# Tuning an antibody Fv against an AIM24 family protein

The target, an AIM24 family protein from Actinomycetes (possibly one domain of it): MRFLVRADRDMTVVFEPTAEEVSLKPGETLTVEWFAEKTDGMVSLEEGDLVVSAPSGGYSRVWGSDGAEIYVGPDSGDDAR

The starting Fv: VH: QVQLKESGPGLVAPSQSLSITCTVSGFSLTDYAVNWVRQPPGKGLEWLGMILILGSTFYNSALKSRLSISKDNSKSQVFLKMNSLHTDDTARYYCARQSTEGQDYWGQGTTLTVSS VL: DIQMTQSPASLSASVGETVTITCRASGNVYDNLAWYQQKQGKSPQLLVYYSDKLADGVPSRFSGSGSGTQYSLKINSLQPEDFGSYYCQHDYNLRKTFGGGTKLEIK

Modelled complex:
């Protein structure tokens, strides 16, 4: 599953389960893709943060507006390779 | 040398609020998350919450309504606040650095007694 | 929150014996499980992370294993310095619950 997160203000996106934070400025986007067998992924608001929770046993890969991959855990970024 | 040190009031009356300060050295709060953990006398460890590098906070669901964690990166300090204290909040309170492996460095802890 | 059930609550063993402590999670933690040692009057210390990886400086007589919801800590050839309490903790998500602990007494 693949979706965008678009900021209209300064905001922080927190990725679960890895606890990685990504800051966004107004107008910036993240492309998020979930890699999982299950479909129980979740997006929630907690204390003003957007929390993106990968489906159980799965993980997230994330790209910025420029198409560069952003590290959000050991299964993402250059370290995932 | 990585160190964490908790300081708090020691003795507090029921219904009052707790404030404990964790002062860190040998690392930056801009590089590591910090956890709070407590241990009642003769009992096990209870995770209370954590503050992440950019300031996001997460709490033990059972205690969330009474807890607040904050930090001051420039002072190398993390703060735990707990409201509406009960006698069963009597415990040793620890702060611990979060690494990719787990809580790799712990403070010595500070004892809080909640008593009339 | 994922609950961690640890057993036994207490254990007595002699120096040189092998002991095993177990931890059961109420949901899959996908090997994101750590073990901590706490000697009497001291702070906890990380022993094992990611189910089976030893933290730096931990003797090889300690080993972790398990998957899914069932995890174990094994201590081979028990030494006098190994007595104390042991705790499992999951590190799967943003709420990192501990097991109830195991008090290990050398006898």
């Amino acid at each position: 599953m693949r979706f965008l997160v678009r900021a209209d203000r300064d905001m922080t996106v927190v990725f679960e389960p890895t606890a990685e934070e990504v800051s966004l400025k107004p107008g910036e986007t993240l492309t998020v893709e979930w890699f999982a067998e299950k479909t129980d992924g979740m997006v929630s608001l907690e204390e003003g943060d957007l929390v993106v929770s990968a489906p159980s046993g799965g993980y997230s890969r994330v790209w910025g507006s420029d198409g560069a991959e952003i590290y959000v855990g050991p299964d993402s970024g250059d370290d995932a390779r | 040398q990585v160190q964490l040190k908790e300081s708090g009031p020691g003795l507090v009356a029921p219904s009052q609020s707790l404030s404990i300060t964790c002062t860190v050295s040998g690392f930056s709060l801009t590089d590591y998350a910090v956890n709070w953990v407590r241990q009642p006398p003769g009992k096990g460890l209870e995770w209370l919450g954590m503050i992440l590098i950019l300031g996001s906070t997460f709490y033990n669901s059972a205690l969330k309504s009474r807890l607040s964690i904050s930090k001051d990166n420039s002072k190398s300090q993390v703060f735990l606040k707990m409201n509406s204290l009960h006698t069963d909040d009597t415990a040793r309170y620890y702060c611990a650095r979060q690494s990719t492996e787990g809580q790799d460095y712990w403070g010595q802890g500070t004892t809080l007694t909640v008593s009339s | 929150d994922i609950q961690m059930t640890q057993s036994p609550a207490s254990l007595s063993a002699s120096v040189g014996e092998t002991v095993t402590i177990t931890c059961r999670a109420s949901g899959n933690v996908y090997d994101n499980l750590a073990w901590y040692q706490q000697k009497q009057g001291k702070s906890p210390q990380l022993l094992v992370y990611y189910s089976d990886k030893l933290a730096d400086g931990v003797p090889s007589r300690f080993s972790g294993s398990g998957s899914g919801t069932q995890y174990s800590l094994k201590i081979n050839s028990l030494q006098p310095e190994d007595f104390g309490s042991y705790y499992c903790q999951h590190d799967y998500n943003l709420r990192k619950t501990f097991g109830g602990g195991t008090k290990l007494e050398i006898k």

The site combines hydrophobic target residues (V14, A19, M42, V51) with many acidic ones (E16, E20, E21, D40, E46, E47, D49), mostly on strands. The starting Fv meets it chiefly through CDR-H2 and CDR-L3.

Binder residues carry a VH or VL label, and unlabelled residues belong to the target. Numbering is sequential along each chain. All structures and outcomes are computed, with no experiment to confirm them.

## Trial 1

The first trial combines VH I53→K + VH F58→Y + VL Y30→A. VH I53 makes a backbone hydrogen bond to E21, VH F58 rests on V14 and V51, and VL Y30 lies against S56 and G57.

The variant is predicted to bind more tightly and becomes the current lead. The pose shifts: VH K53 adds a salt bridge to E20, while VH Y58 lies against E46 and E47 and hydrogen-bonds to D49. VL A30 only grazes the target, but nearby VL N28 now bonds to D40. This trial alone cannot divide the credit.

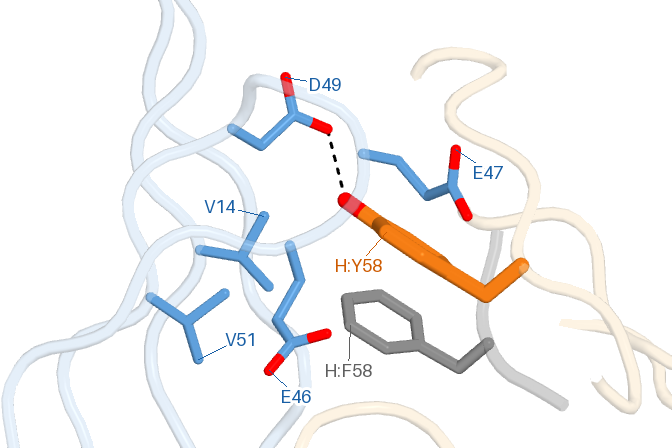
VH F58→Y near V14, E46, E47, D49 and V51, with the old side chain gray, the new one orange and target residues blue. Here and below, any dashes link polar atoms that lie close in one sampled model; the discussion ignores those that don't recur across predictions.

## Trial 2

VL Y50→N replaces a CDR-L2 ring that touches P17.

Predicted binding is about the same, so the lead stays. The asparagine finds no stable partner, suggesting that the P17 contact contributes little.

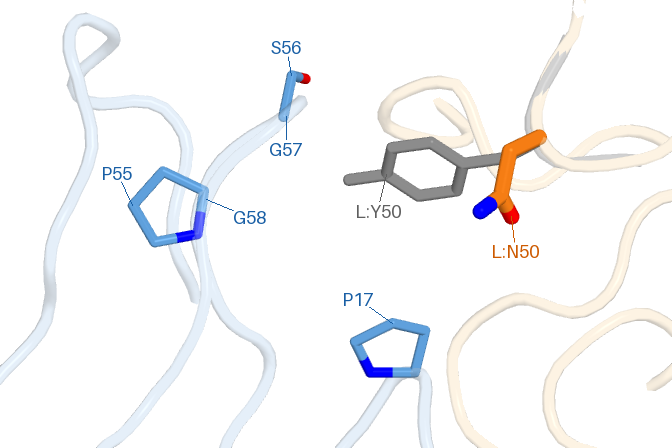
VL Y50→N with target P17 and P55–G58.

## Trial 3

VH Y58→F removes the hydroxyl from the ring that meets E46, E47 and D49.

This is a poorer predicted binder. The ring returns to V14 and V51, losing its bond to D49, and VL R95 loses a salt bridge to E47. The hydroxyl probably helps seat the ring among the carboxylates.

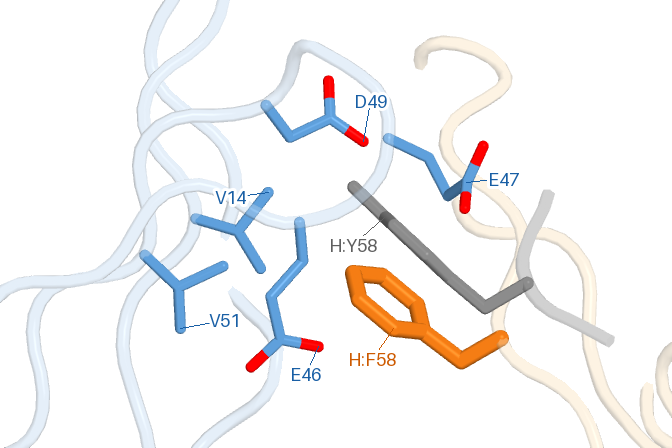
VH Y58→F with target V14, E46, E47, D49 and V51.

## Trial 4

VL Y50→V puts a small hydrophobic group in place of the ring on P17.

The prediction is essentially level, and the lead is kept. Like asparagine, valine makes no lasting contact, so this position appears tolerant.

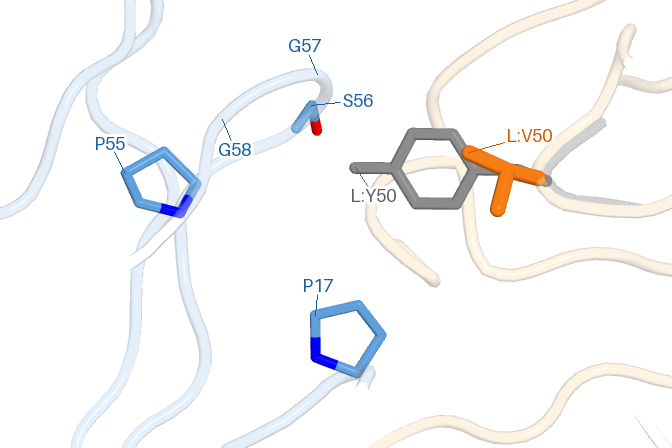
VL Y50→V with target P17 and P55–G58.

## Trial 5

VL A30→Y restores the original tyrosine where alanine brushes D40 and S56.

The variant comes out behind in the prediction. The ring reaches S56, but VL N28 loses its bond to D40 and VL Y92 leaves S53. Bulk here may hold neighbouring residues away from the target.

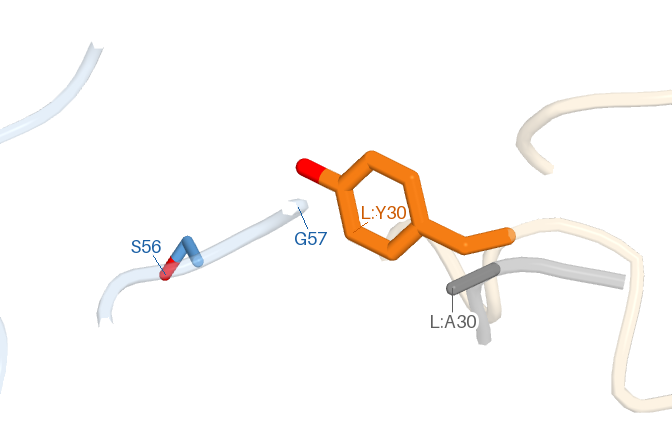
VL A30→Y with target S56 and G57, the old binder laid onto the new pose.

## Trial 6

VL L94→V shortens a CDR-L3 residue that sits on V14, E16 and V51 and makes a backbone hydrogen bond to E16.

It is a better predicted binder and takes over as the current lead. Valine keeps that bond and nestles among V14, E46 and V51, while VL Y92 gains hydrogen bonds to D40 and S53. The smaller side chain plausibly lets the loop settle closer.

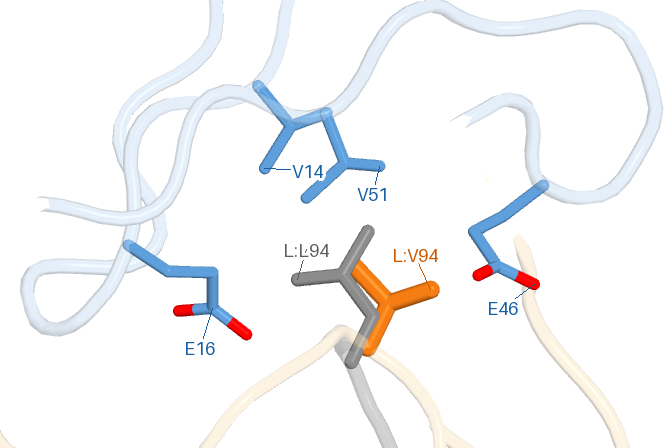
VL L94→V with target V14, E16, E46 and V51.

## Trial 7

Next comes VH L54→K + VH Q98→L + VL Y92→F. VH L54 touches E21 and bonds to it through the backbone, VH Q98 has no stable contact, and VL Y92 lies on M42 and S53, with hydrogen bonds to D40 and S53.

The combination comes out ahead in the prediction, and all three changes are carried forward. VH K54 and VH G55 add hydrogen bonds to E21. VL F92 keeps its packing without the hydrogen bonds, and VH L98 remains out of contact. A firmer hold on E21 may explain the gain, though no change is isolated.

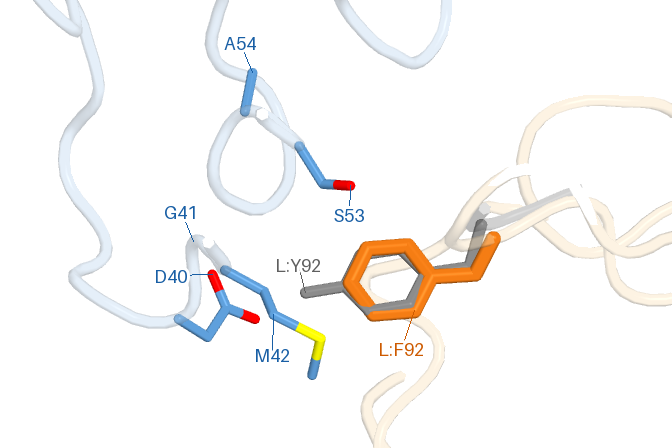
VL Y92→F with target D40, G41, M42, S53 and A54.

## Trial 8

VH T100→D adds a negative charge to CDR-H3, where threonine just skims P17.

Predicted binding hardly moves, and the lead stands. Aspartate only skims P74, so the position is probably too peripheral for this charge to matter.

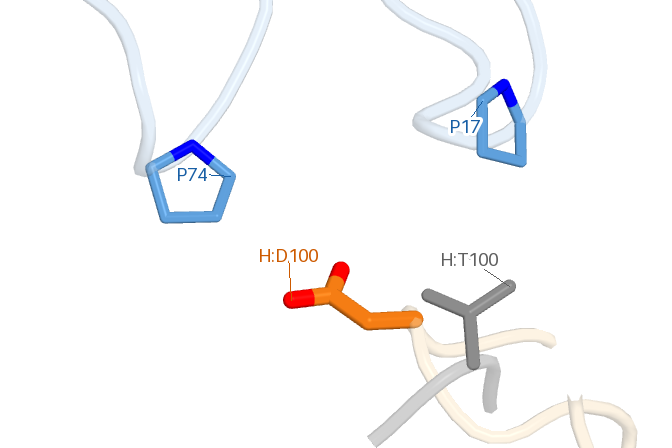
VH T100→D with target P17 and P74.

## Trial 9

VH L52→V trims a leucine spanning V14, A19 and E21.

The design is predicted to bind more weakly. Valine reaches only E21, and the backbone bond from VH G55 to E21 disappears. Leucine's reach to the hydrophobic patch seems to support the whole loop.

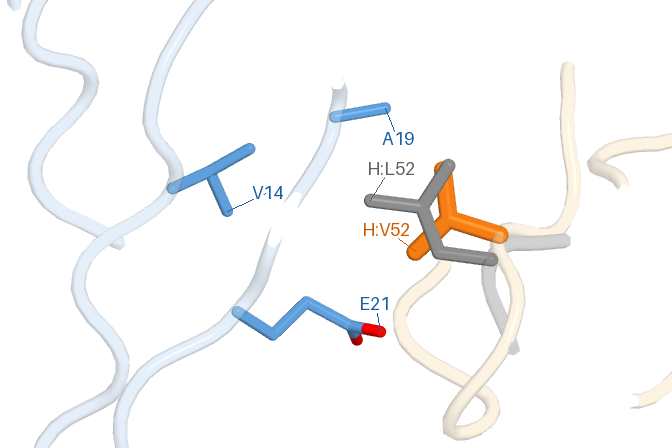
VH L52→V with target V14, A19 and E21.

## Trial 10

This trial makes VH Y58→F + VL N93→S + VL R95→S. VH Y58 hydrogen-bonds to D49, VL N93 hydrogen-bonds to E46, and VL R95 forms salt bridges with E46 and E47.

The result is a far poorer predicted binder. All those bonds vanish, as does the backbone bond from VL V94 to E16. The drop exceeds that for VH Y58→F in trial 3, suggesting that one or both serines add to the cost.

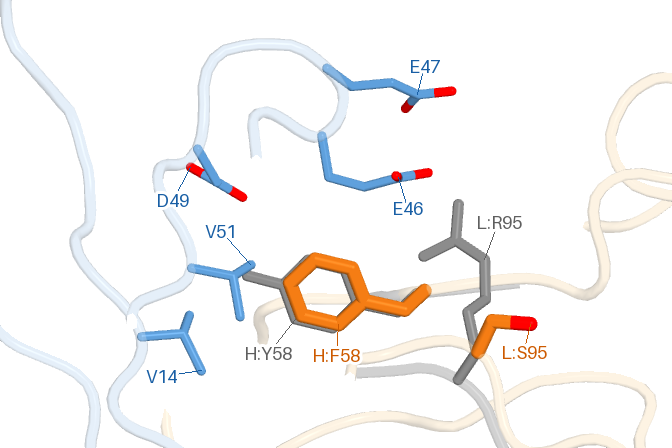
VH Y58→F + VL R95→S with target V14, E46, E47, D49 and V51.

## Trial 11

VH L52→K + VH Y58→H + VL F92→H makes three packing residues more polar. VH L52 covers V14, A19 and E21, VH Y58 covers V14, E46, E47 and D49, and VL F92 covers M42 and S53.

This set falls behind the current lead in the prediction. VH H58 hydrogen-bonds to E47 and D49, but leaves V14. VH K52 loses A19, VL H92 makes only glancing contact, and several backbone bonds to E21 go. The new polar contacts apparently do not repay these losses.

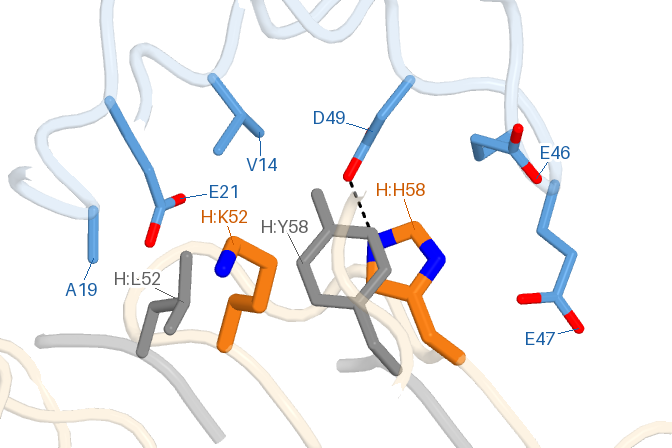
VH Y58→H + VH L52→K with target V14, A19, E21, E46, E47 and D49.

## Trial 12

The changes are VH Y58→R + VH Y59→E + VL V94→I. VH Y58 bonds to D49, VH Y59 lightly touches E47, and VL V94 sits against E16, E46 and V51.

The variant is predicted to bind much more weakly. No reliable pose emerges, so contacts cannot explain the loss. Repulsion between VH E59 and E47 is one possibility, and crowding at the other two positions is another.

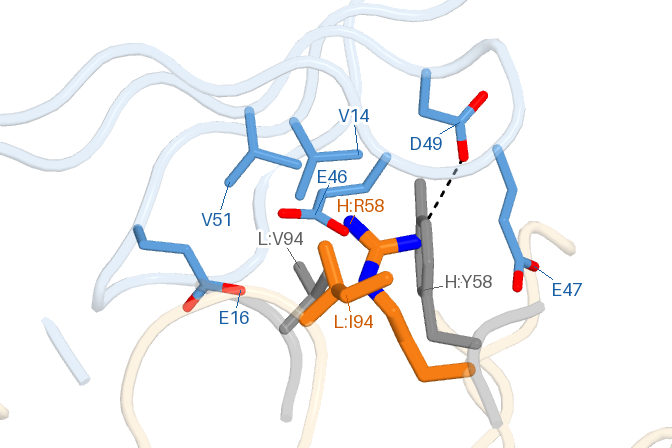
VH Y58→R + VL V94→I with target V14, E16, E46, E47, D49 and V51.

## Trial 13

VL V94→H places a polar ring where valine meets E16, E46 and V51.

It comes out far behind in the prediction. Histidine touches V14, E16 and V51 and hydrogen-bonds to E16, but valine's backbone bond is gone and CDR-H2 loses contacts with E21 and V14. Together with trial 6, this suggests a space suited to a compact hydrophobic group.

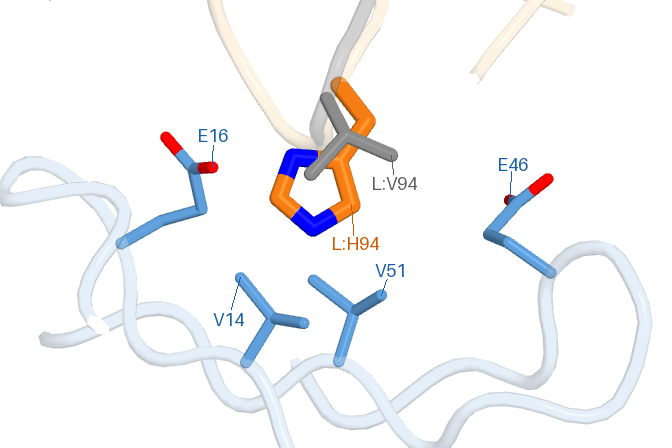
VL V94→H with target V14, E16, E46 and V51.

## Trial 14

Here the changes are VH K54→Y + VH T57→N + VL D31→H. VH K54 hydrogen-bonds to E21, VH T57 grazes E47, and VL D31 grazes K38, S56 and G57.

The Fv is a much poorer predicted binder. VH Y54 keeps only one of lysine's bonds to E21, and VH G55 loses its own. The other two new residues remain marginal. Disturbance around E21 is a plausible cause, but no single change can be blamed.

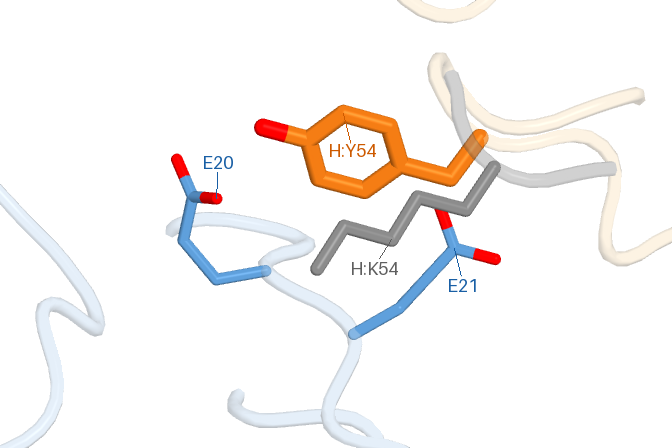
VH K54→Y with target E20 and E21.

## Trial 15

VH S56→Y enlarges a serine that bonds to E21 through both backbone and side chain.

The variant is predicted to bind far more weakly, and its pose cannot be placed with confidence. A large ring probably does not fit where the loop closes around E21.

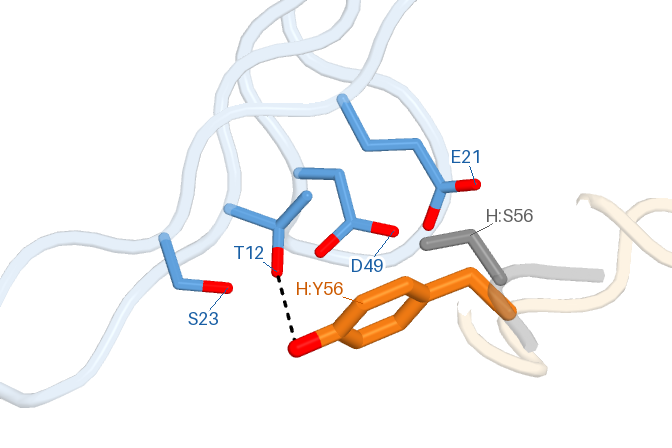
VH S56→Y with target T12, E21, S23 and D49.

## Trial 16

VL K96→R exchanges one positive side chain for another in CDR-L3. The lysine has no stable target contact in the current lead.

Arginine comes out ahead in the prediction and is kept. It forms a salt bridge with E16, and VL N93 gains a backbone bond to the same residue. The longer reach and broad guanidinium group likely engage the carboxylate more steadily.

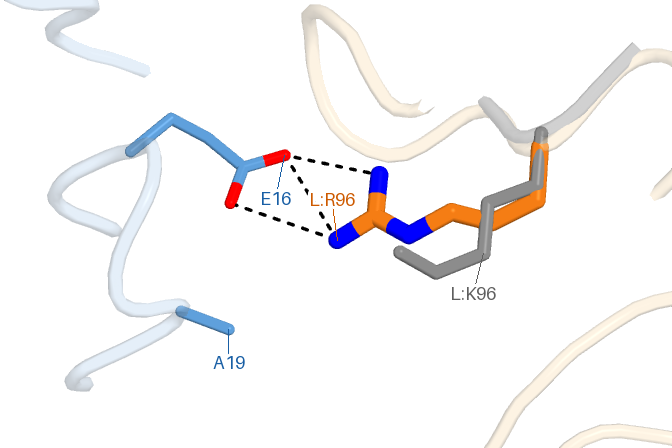
VL K96→R with target E16 and A19.

## The final design

The best design is that of trial 16: VH: QVQLKESGPGLVAPSQSLSITCTVSGFSLTDYAVNWVRQPPGKGLEWLGMILKKGSTYYNSALKSRLSISKDNSKSQVFLKMNSLHTDDTARYYCARLSTEGQDYWGQGTTLTVSS VL: DIQMTQSPASLSASVGETVTITCRASGNVADNLAWYQQKQGKSPQLLVYYSDKLADGVPSRFSGSGSGTQYSLKINSLQPEDFGSYYCQHDFNVRRTFGGGTKLEIK

It carries VH I53→K + VH L54→K + VH F58→Y + VH Q98→L + VL Y30→A + VL Y92→F + VL L94→V + VL K96→R. It is predicted to bind far more tightly than the start, and its interface is modelled with confidence.

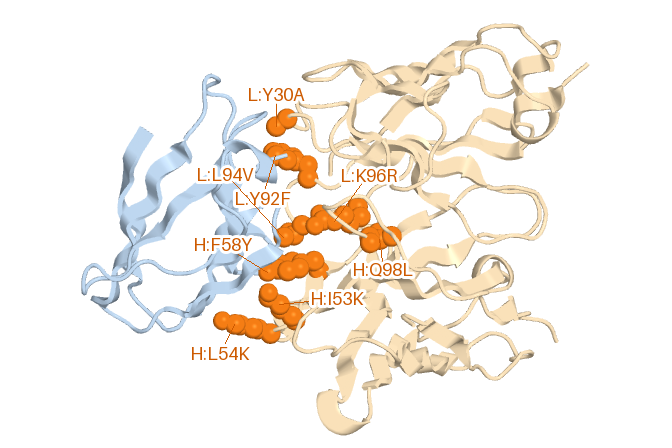
The final complex, with the target pale blue, the binder pale orange and side chains that differ from the start as orange spheres.

## What this target wants

The predictions favor a binder that covers the small hydrophobic patch and supplies partners for the surrounding carboxylates.

In CDR-H2, they favor leucine at VH 52, tyrosine at VH 58 and a small serine at VH 56 beside E21. Lysines at VH 53 and VH 54 engage E20 and E21, though neither is tested alone.

In VL, they favor compact valine at VL 94, arginine at VL 96 for E16, and little bulk at VL 30. Grouped trials also support VL N93 and VL R95 facing E46 and E47, and VL F92 on M42. VL 50 and VH 100 tolerate the substitutions tried.

The changes to avoid, by these predictions, are shortening VH L52, removing the hydroxyl of VH Y58, stripping the acidic residues of their partners, and placing rings at VH 56, VL 30 or VL 94.